User: The target is a DRTGG domain-containing protein: MANPASSKSLTLADVRDLLEAEVLNGNDLSIKVETIGAADLLSDVLATSKPGTLLLTGLVSAQVIRTAIITDLCGVVFVRGKRPTEDIISLARESNIPVLATKLRMFEAAGRLYKAISEIQ

The starting nanobody, numbered sequentially rather than by an antibody scheme, is: QVQLQESGGGLVQAGGSLRLSCAVSGSISSINRVGWYRQAPGKQREFVASISSSGRTSYRDSVKGRFTISRDNAKNTVYLQMNSLKPEDTAVYYCNARGGIYGGRLELFSYWGQGTQVTVSS

Model: All the structures and binding effects discussed here are computed predictions, not measurements.

User: Should the binder mutant Gly99→Ser/Gly100→Ser bind worse than the starting template?

Model: Yes, it is predicted to bind worse. Both CDR3 glycines graze target Ile70. Ser100 rests against it more fully, while Ser99 has no stable partner. The contacts don't explain the decline, though the loop may need glycine's flexibility.

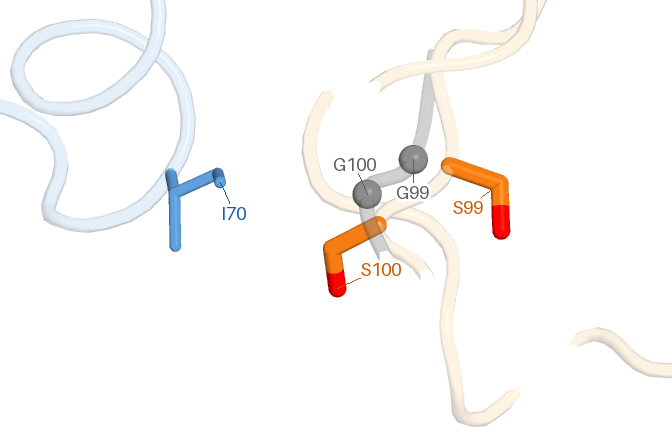
Gly99→Ser/Gly100→Ser beside target Ile70, with old side chains gray, new ones orange and target residues blue. In every panel, a dashed line is a polar contact in that particular model; the text follows the consensus of the predictions, so the two can differ.

User: Would Arg56→Lys/Leu108→Ile be a step backward?

Model: Yes, predicted binding worsens sharply. In the template, CDR2's Arg56 forms a salt bridge with target Asp72 and hydrogen-bonds to its backbone, while CDR3's Leu108 lies against target Arg66 and Ile70. Although both mutations are conservative, the mutant cannot be placed reliably.

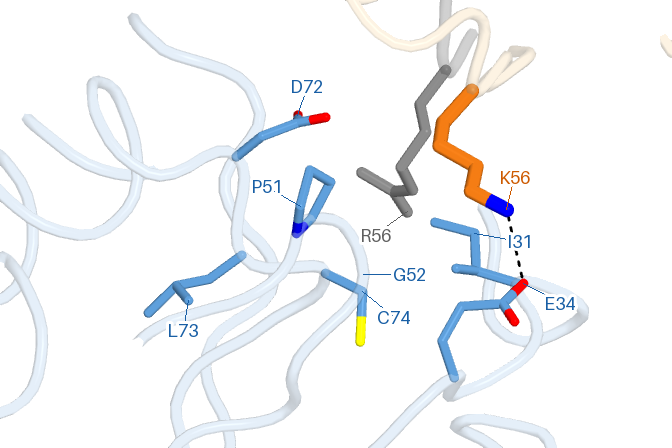
Arg56→Lys near target Pro51, Gly52 and Asp72.

User: Is Ser54→Arg/Arg56→Lys a weaker or stronger partner?

Model: Much weaker, by prediction, with no dependable binding mode. Binder Ser54 and Arg56 normally both touch target Pro51 and hydrogen-bond to Asp72. Adding positive charge near that aspartate apparently cannot replace their fit.

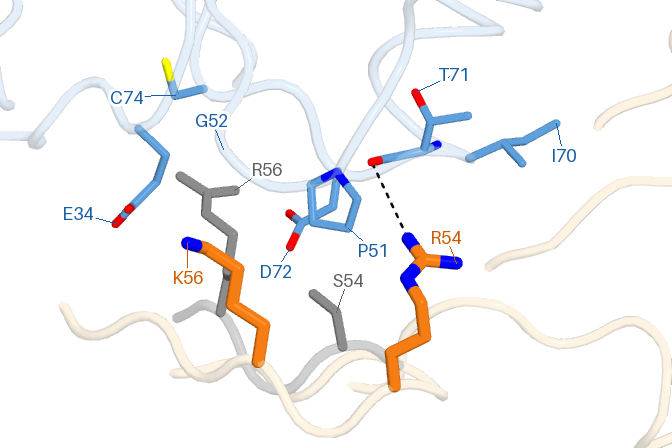
Ser54→Arg/Arg56→Lys near target Pro51 and Asp72.

User: Is Arg33→Glu/Gly100→Arg an improvement or a regression?

Model: A large predicted regression, leaving the complex uncertain. CDR1's Arg33 forms a salt bridge with target Asp72, which glutamate would probably repel. Arginine at binder position 100 may also contribute.

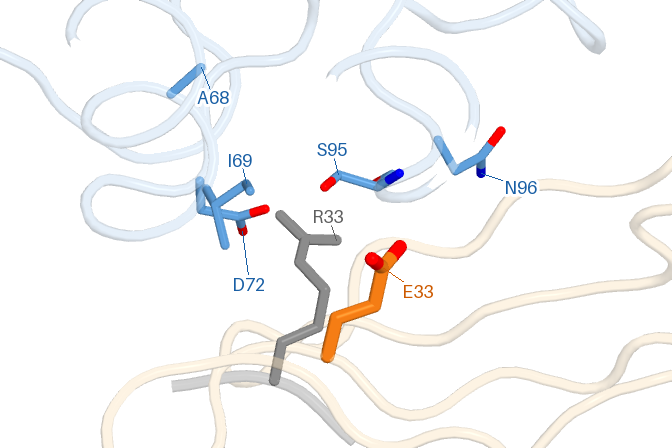
Arg33→Glu near target Asp72, Ser95 and Asn96.

User: Does Tyr102→Leu/Arg105→Phe reduce affinity?

Model: Yes, predicted affinity falls steeply. In the template's CDR3, Tyr102 meets target Leu46, and Arg105 meets target Gln63 close to the like-charged Arg66. Removing that repulsion sounds helpful, but the mutant has no trustworthy structure to explain the loss.

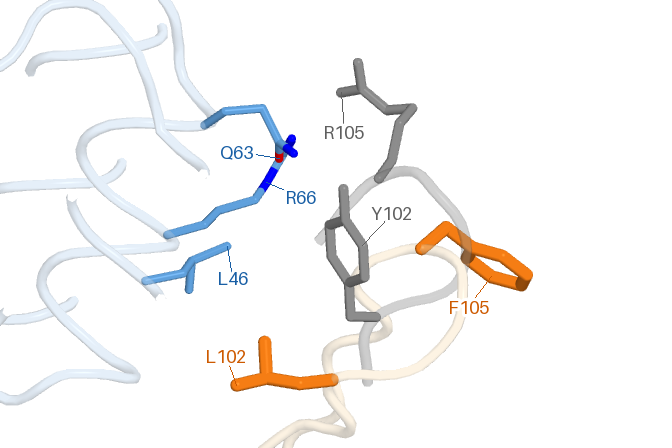
Tyr102→Leu/Arg105→Phe overlaid on the template's pose, near target Leu46, Gln63 and Arg66.

User: Any binding benefit from Arg33→Lys/Gly99→Lys?

Model: Yes, a predicted benefit, and this becomes the template. Binder position 33 trades its salt bridge with target Asp72 for a hydrogen bond to the backbone of target Ser95. Lys99 finds no lasting partner, but neighboring Arg98 now engages target Glu94, and binder Leu108 shifts from target Ile70 to Ile69. Either mutation could be responsible.

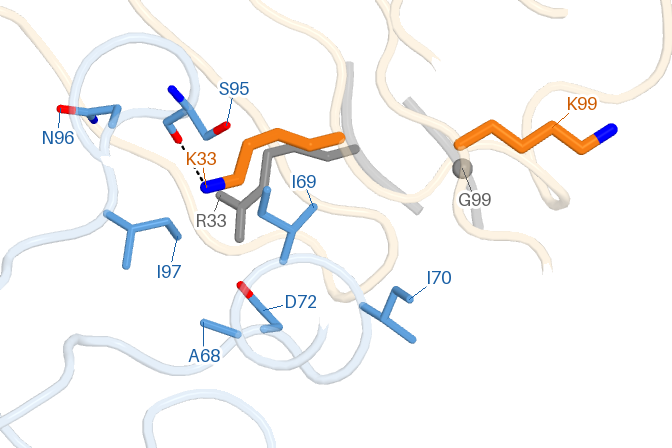
Arg33→Lys/Gly99→Lys near target Ile70, Asp72 and Ser95.

User: Should Asn32→Val/Lys33→Ser bind worse than this template?

Model: Yes, it is expected to bind worse. Binder Asn32 sits against target Ile70, whereas valine only brushes Ile69 and Ile70. Serine at 33 loses the bond to target Ser95, probably because it is too short.

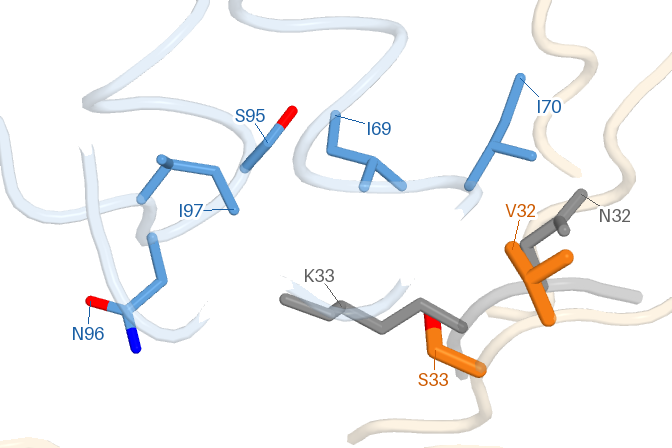
Asn32→Val/Lys33→Ser near target Ile69, Ile70 and Ser95.

User: Would Arg56→Lys/Leu106→Tyr set the binder back?

Model: Yes, modelled binding worsens greatly, and no convincing complex emerges. Binder Arg56 pairs with target Asp72, and CDR3's Leu106 nestles among target Leu46, Arg66, Thr67 and Ile70, where tyrosine may be too bulky. Lys56 again accompanies a steep loss, though never as the sole mutation.

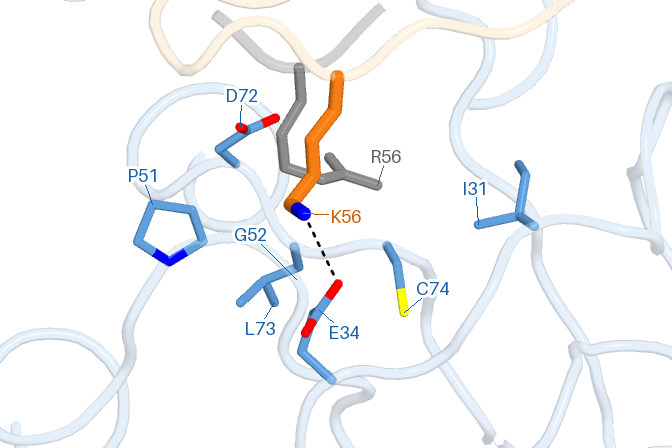
Arg56→Lys near target Pro51, Asp72 and Cys74.

User: Is Asn32→Asp/Ser58→Gly/Arg105→Lys a weaker or stronger partner?

Model: Weaker, the predictions suggest. Asp32 keeps the contact with target Ile70, and Lys105 skims target Gln63 where arginine sat near target Arg66. The clearest loss is in CDR2, where glycine lacks Ser58's hydrogen bond to target Asn96.

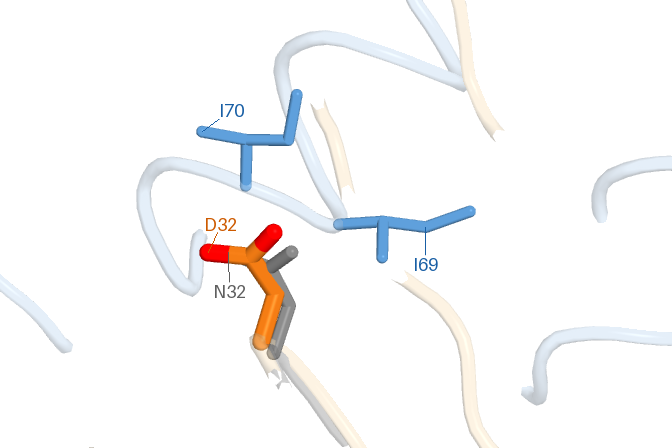
Asn32→Asp beside target Ile69 and Ile70.

User: Is Gly100→Thr/Leu108→Lys an improvement or a regression?

Model: A severe computed regression, with no reliable placement. Binder Gly100 only grazes target Ile70, but Leu108 leans on Arg66 and Ile69 of the same target helix. Lysine there could partly bury a charge, which is usually costly.

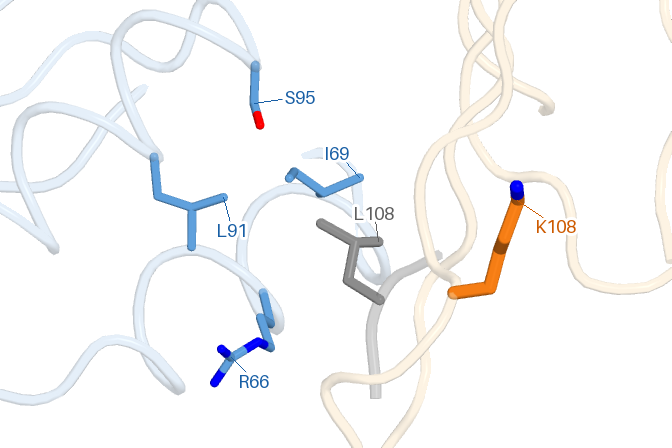
Leu108→Lys overlaid on the template's pose, near target Arg66 and Ile69.

User: Does Asn32→Arg/Gly100→Arg reduce affinity?

Model: Yes, predicted affinity decreases. Both arginines lie against target Ile70, and Arg32 adds a hydrogen bond to its backbone, but binder Leu106 loses target Thr67. The extra bulk may disturb CDR3's seating.

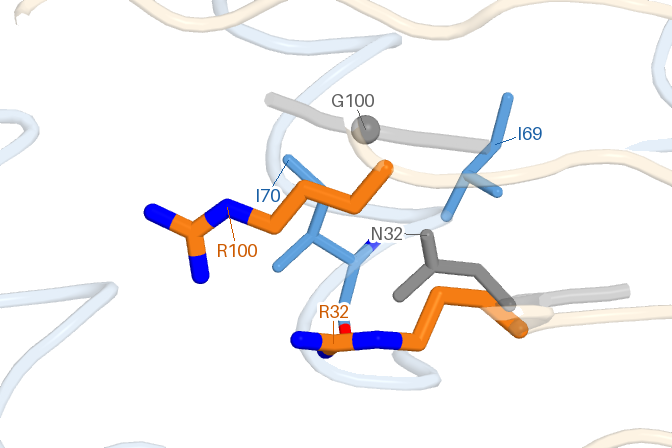
Asn32→Arg/Gly100→Arg beside target Ile69 and Ile70.

User: Any benefit from Ser58→Met/Tyr102→Leu/Leu108→Val?

Model: Yes, a predicted gain, making this the template. Tyr102 had no stable contact in the preceding template, whereas Leu102 reaches target Ile70. Val108 adds that same isoleucine while retaining target Arg66 and Ile69. Met58 exchanges the bond to target Asn96 for contact with target Ile31 and Pro98. Better nonpolar coverage plausibly helps, though no mutation is isolated.

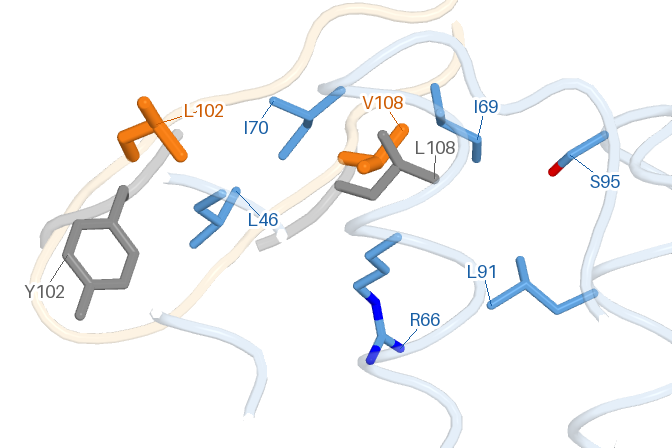
Tyr102→Leu/Leu108→Val near target Arg66, Ile69 and Ile70.

User: Should Arg98→Tyr/Val108→Gly bind worse than that template?

Model: Yes, it is predicted to. CDR3's Arg98 hydrogen-bonds to target Ser95 and the Glu94 backbone, while tyrosine keeps only the contact with target Ile69. Gly108, lacking a side chain, gives up target Ile69 and Ile70.

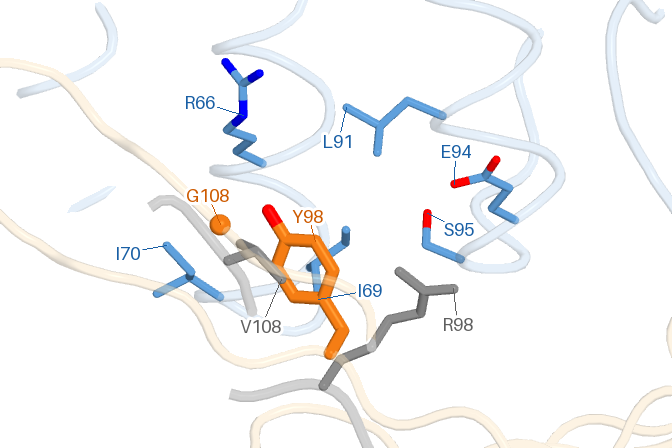
Arg98→Tyr/Val108→Gly near target Ile69, Ile70, Glu94 and Ser95.

User: Would Met58→Ser/Arg98→Phe be a step backward?

Model: No, a predicted step forward, and it becomes the template. Restored Ser58 regains its hydrogen bond to target Asn96. Phe98 covers target Ile69, Glu94 and Ser95 without arginine's hydrogen bonds. Those bonds therefore seem dispensable, so the previous mutant may have suffered more from lost packing.

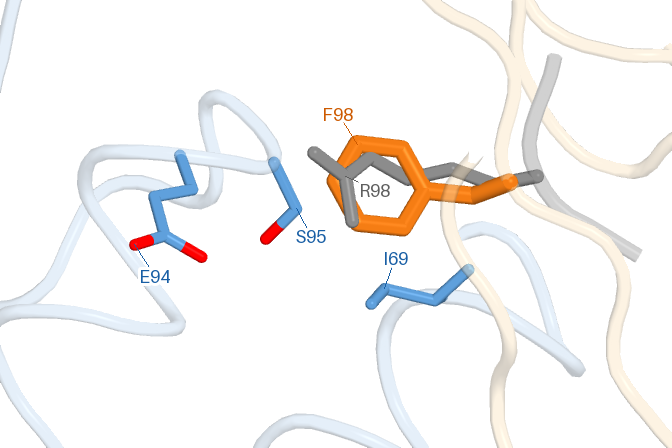
Arg98→Phe beside target Ile69, Glu94 and Ser95.

User: Is Ser54→Asp/Arg105→Trp a weaker or stronger partner?

Model: Far weaker, as modelled. Binder Ser54's hydrogen bond to target Asp72 gives way to two neighboring negative charges. That repulsion likely outweighs Trp105's fuller contact with target Gln63.

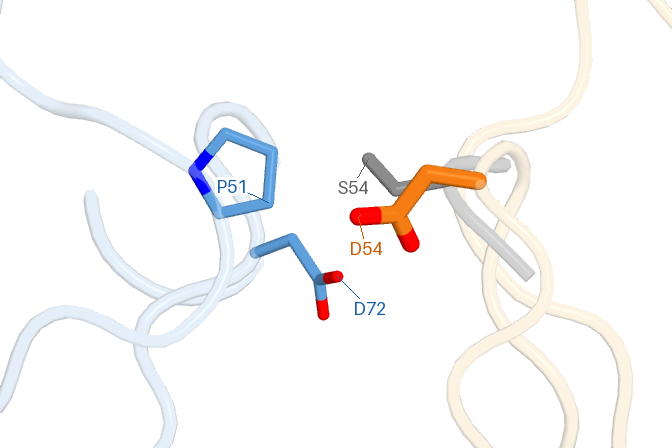
Ser54→Asp beside target Pro51 and Asp72.

User: Is Ser52→Pro/Arg56→Ala/Tyr59→Met an improvement or a regression?

Model: A large predicted regression. Pro52 still touches target Asp72 but cannot donate serine's hydrogen bond, and Ala56 loses both the salt bridge and the surrounding packing. Met59 loses a backbone hydrogen bond to target Asp28. Dismantling CDR2's polar network is the likely cause.

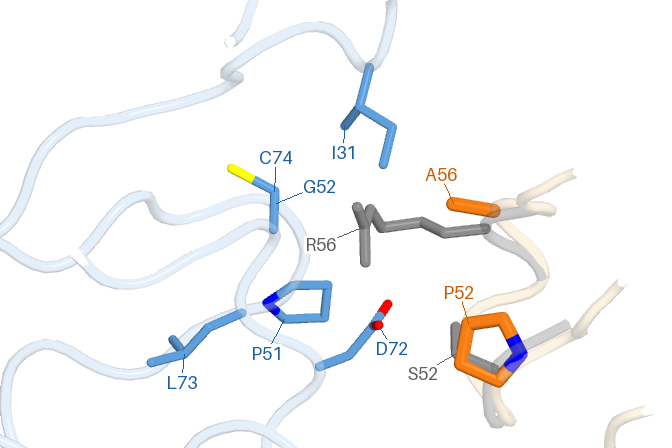
Ser52→Pro/Arg56→Ala near target Pro51, Asp72 and Cys74.

User: Does Asn32→Val/Val108→Ile reduce affinity?

Model: Yes, computed affinity decreases. Val32 adds target Ile70 to its contact with Ile69, and Ile108 keeps valine's partners. Elsewhere, however, binder Lys33 and Ser50 lose hydrogen bonds to target Asn96, as does binder Tyr59 to target Asp28, suggesting a shift in how the binder sits.

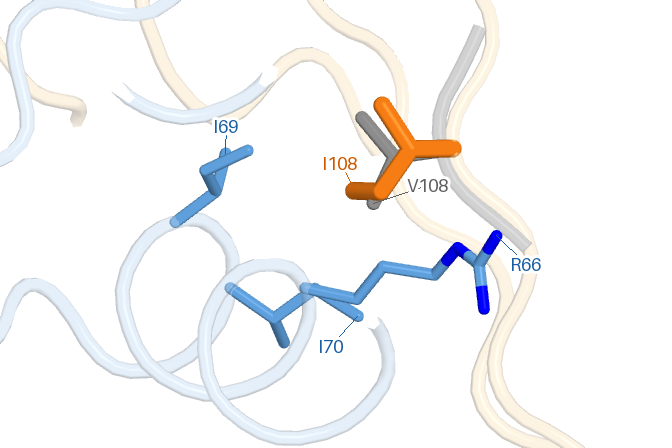
Val108→Ile beside target Arg66, Ile69 and Ile70.

User: Which design is best overall, and what does this target want?

Model: The best carries Arg33→Lys/Arg98→Phe/Gly99→Lys/Tyr102→Leu/Leu108→Val. It is predicted to bind far better than the start, with a confidently modelled interface: QVQLQESGGGLVQAGGSLRLSCAVSGSISSINKVGWYRQAPGKQREFVASISSSGRTSYRDSVKGRFTISRDNAKNTVYLQMNSLKPEDTAVYYCNAFKGILGGRLEVFSYWGQGTQVTVSS

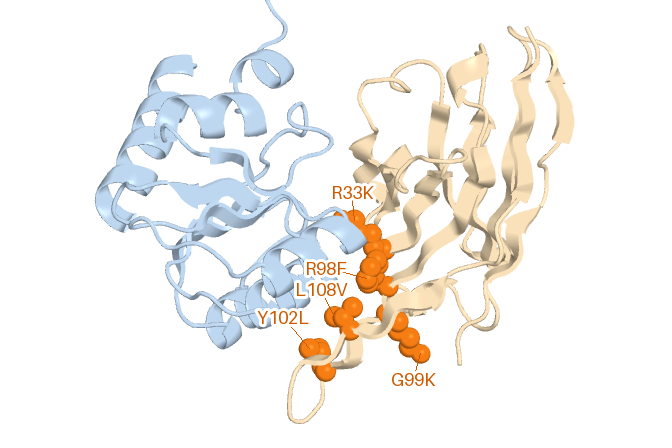
The final complex, with the target pale blue, the binder pale orange and side chains differing from the start as orange spheres.

The predictions favor a polar grip on the target's loops. Binder Ser52, Ser54 and Arg56 surround target Asp72 with small hydrogen-bond donors and a salt bridge. Binder Lys33 reaches the backbone of target Ser95 and Asn96, binder Ser50 and Ser58 also bond to that asparagine, and framework Lys64 pairs with target Asp28.

They also favor nonpolar CDR3 side chains over the target helix bearing Ile69 and Ile70: phenylalanine at 98, leucines at 102 and 106, and valine at 108.

They disfavor replacing binder Arg56, Asn32 or Gly100, putting acids at 33 or 54 near target Asp72, and using lysine, glycine or isoleucine at 108. Because every mutant combines mutations, these individual preferences remain inferences.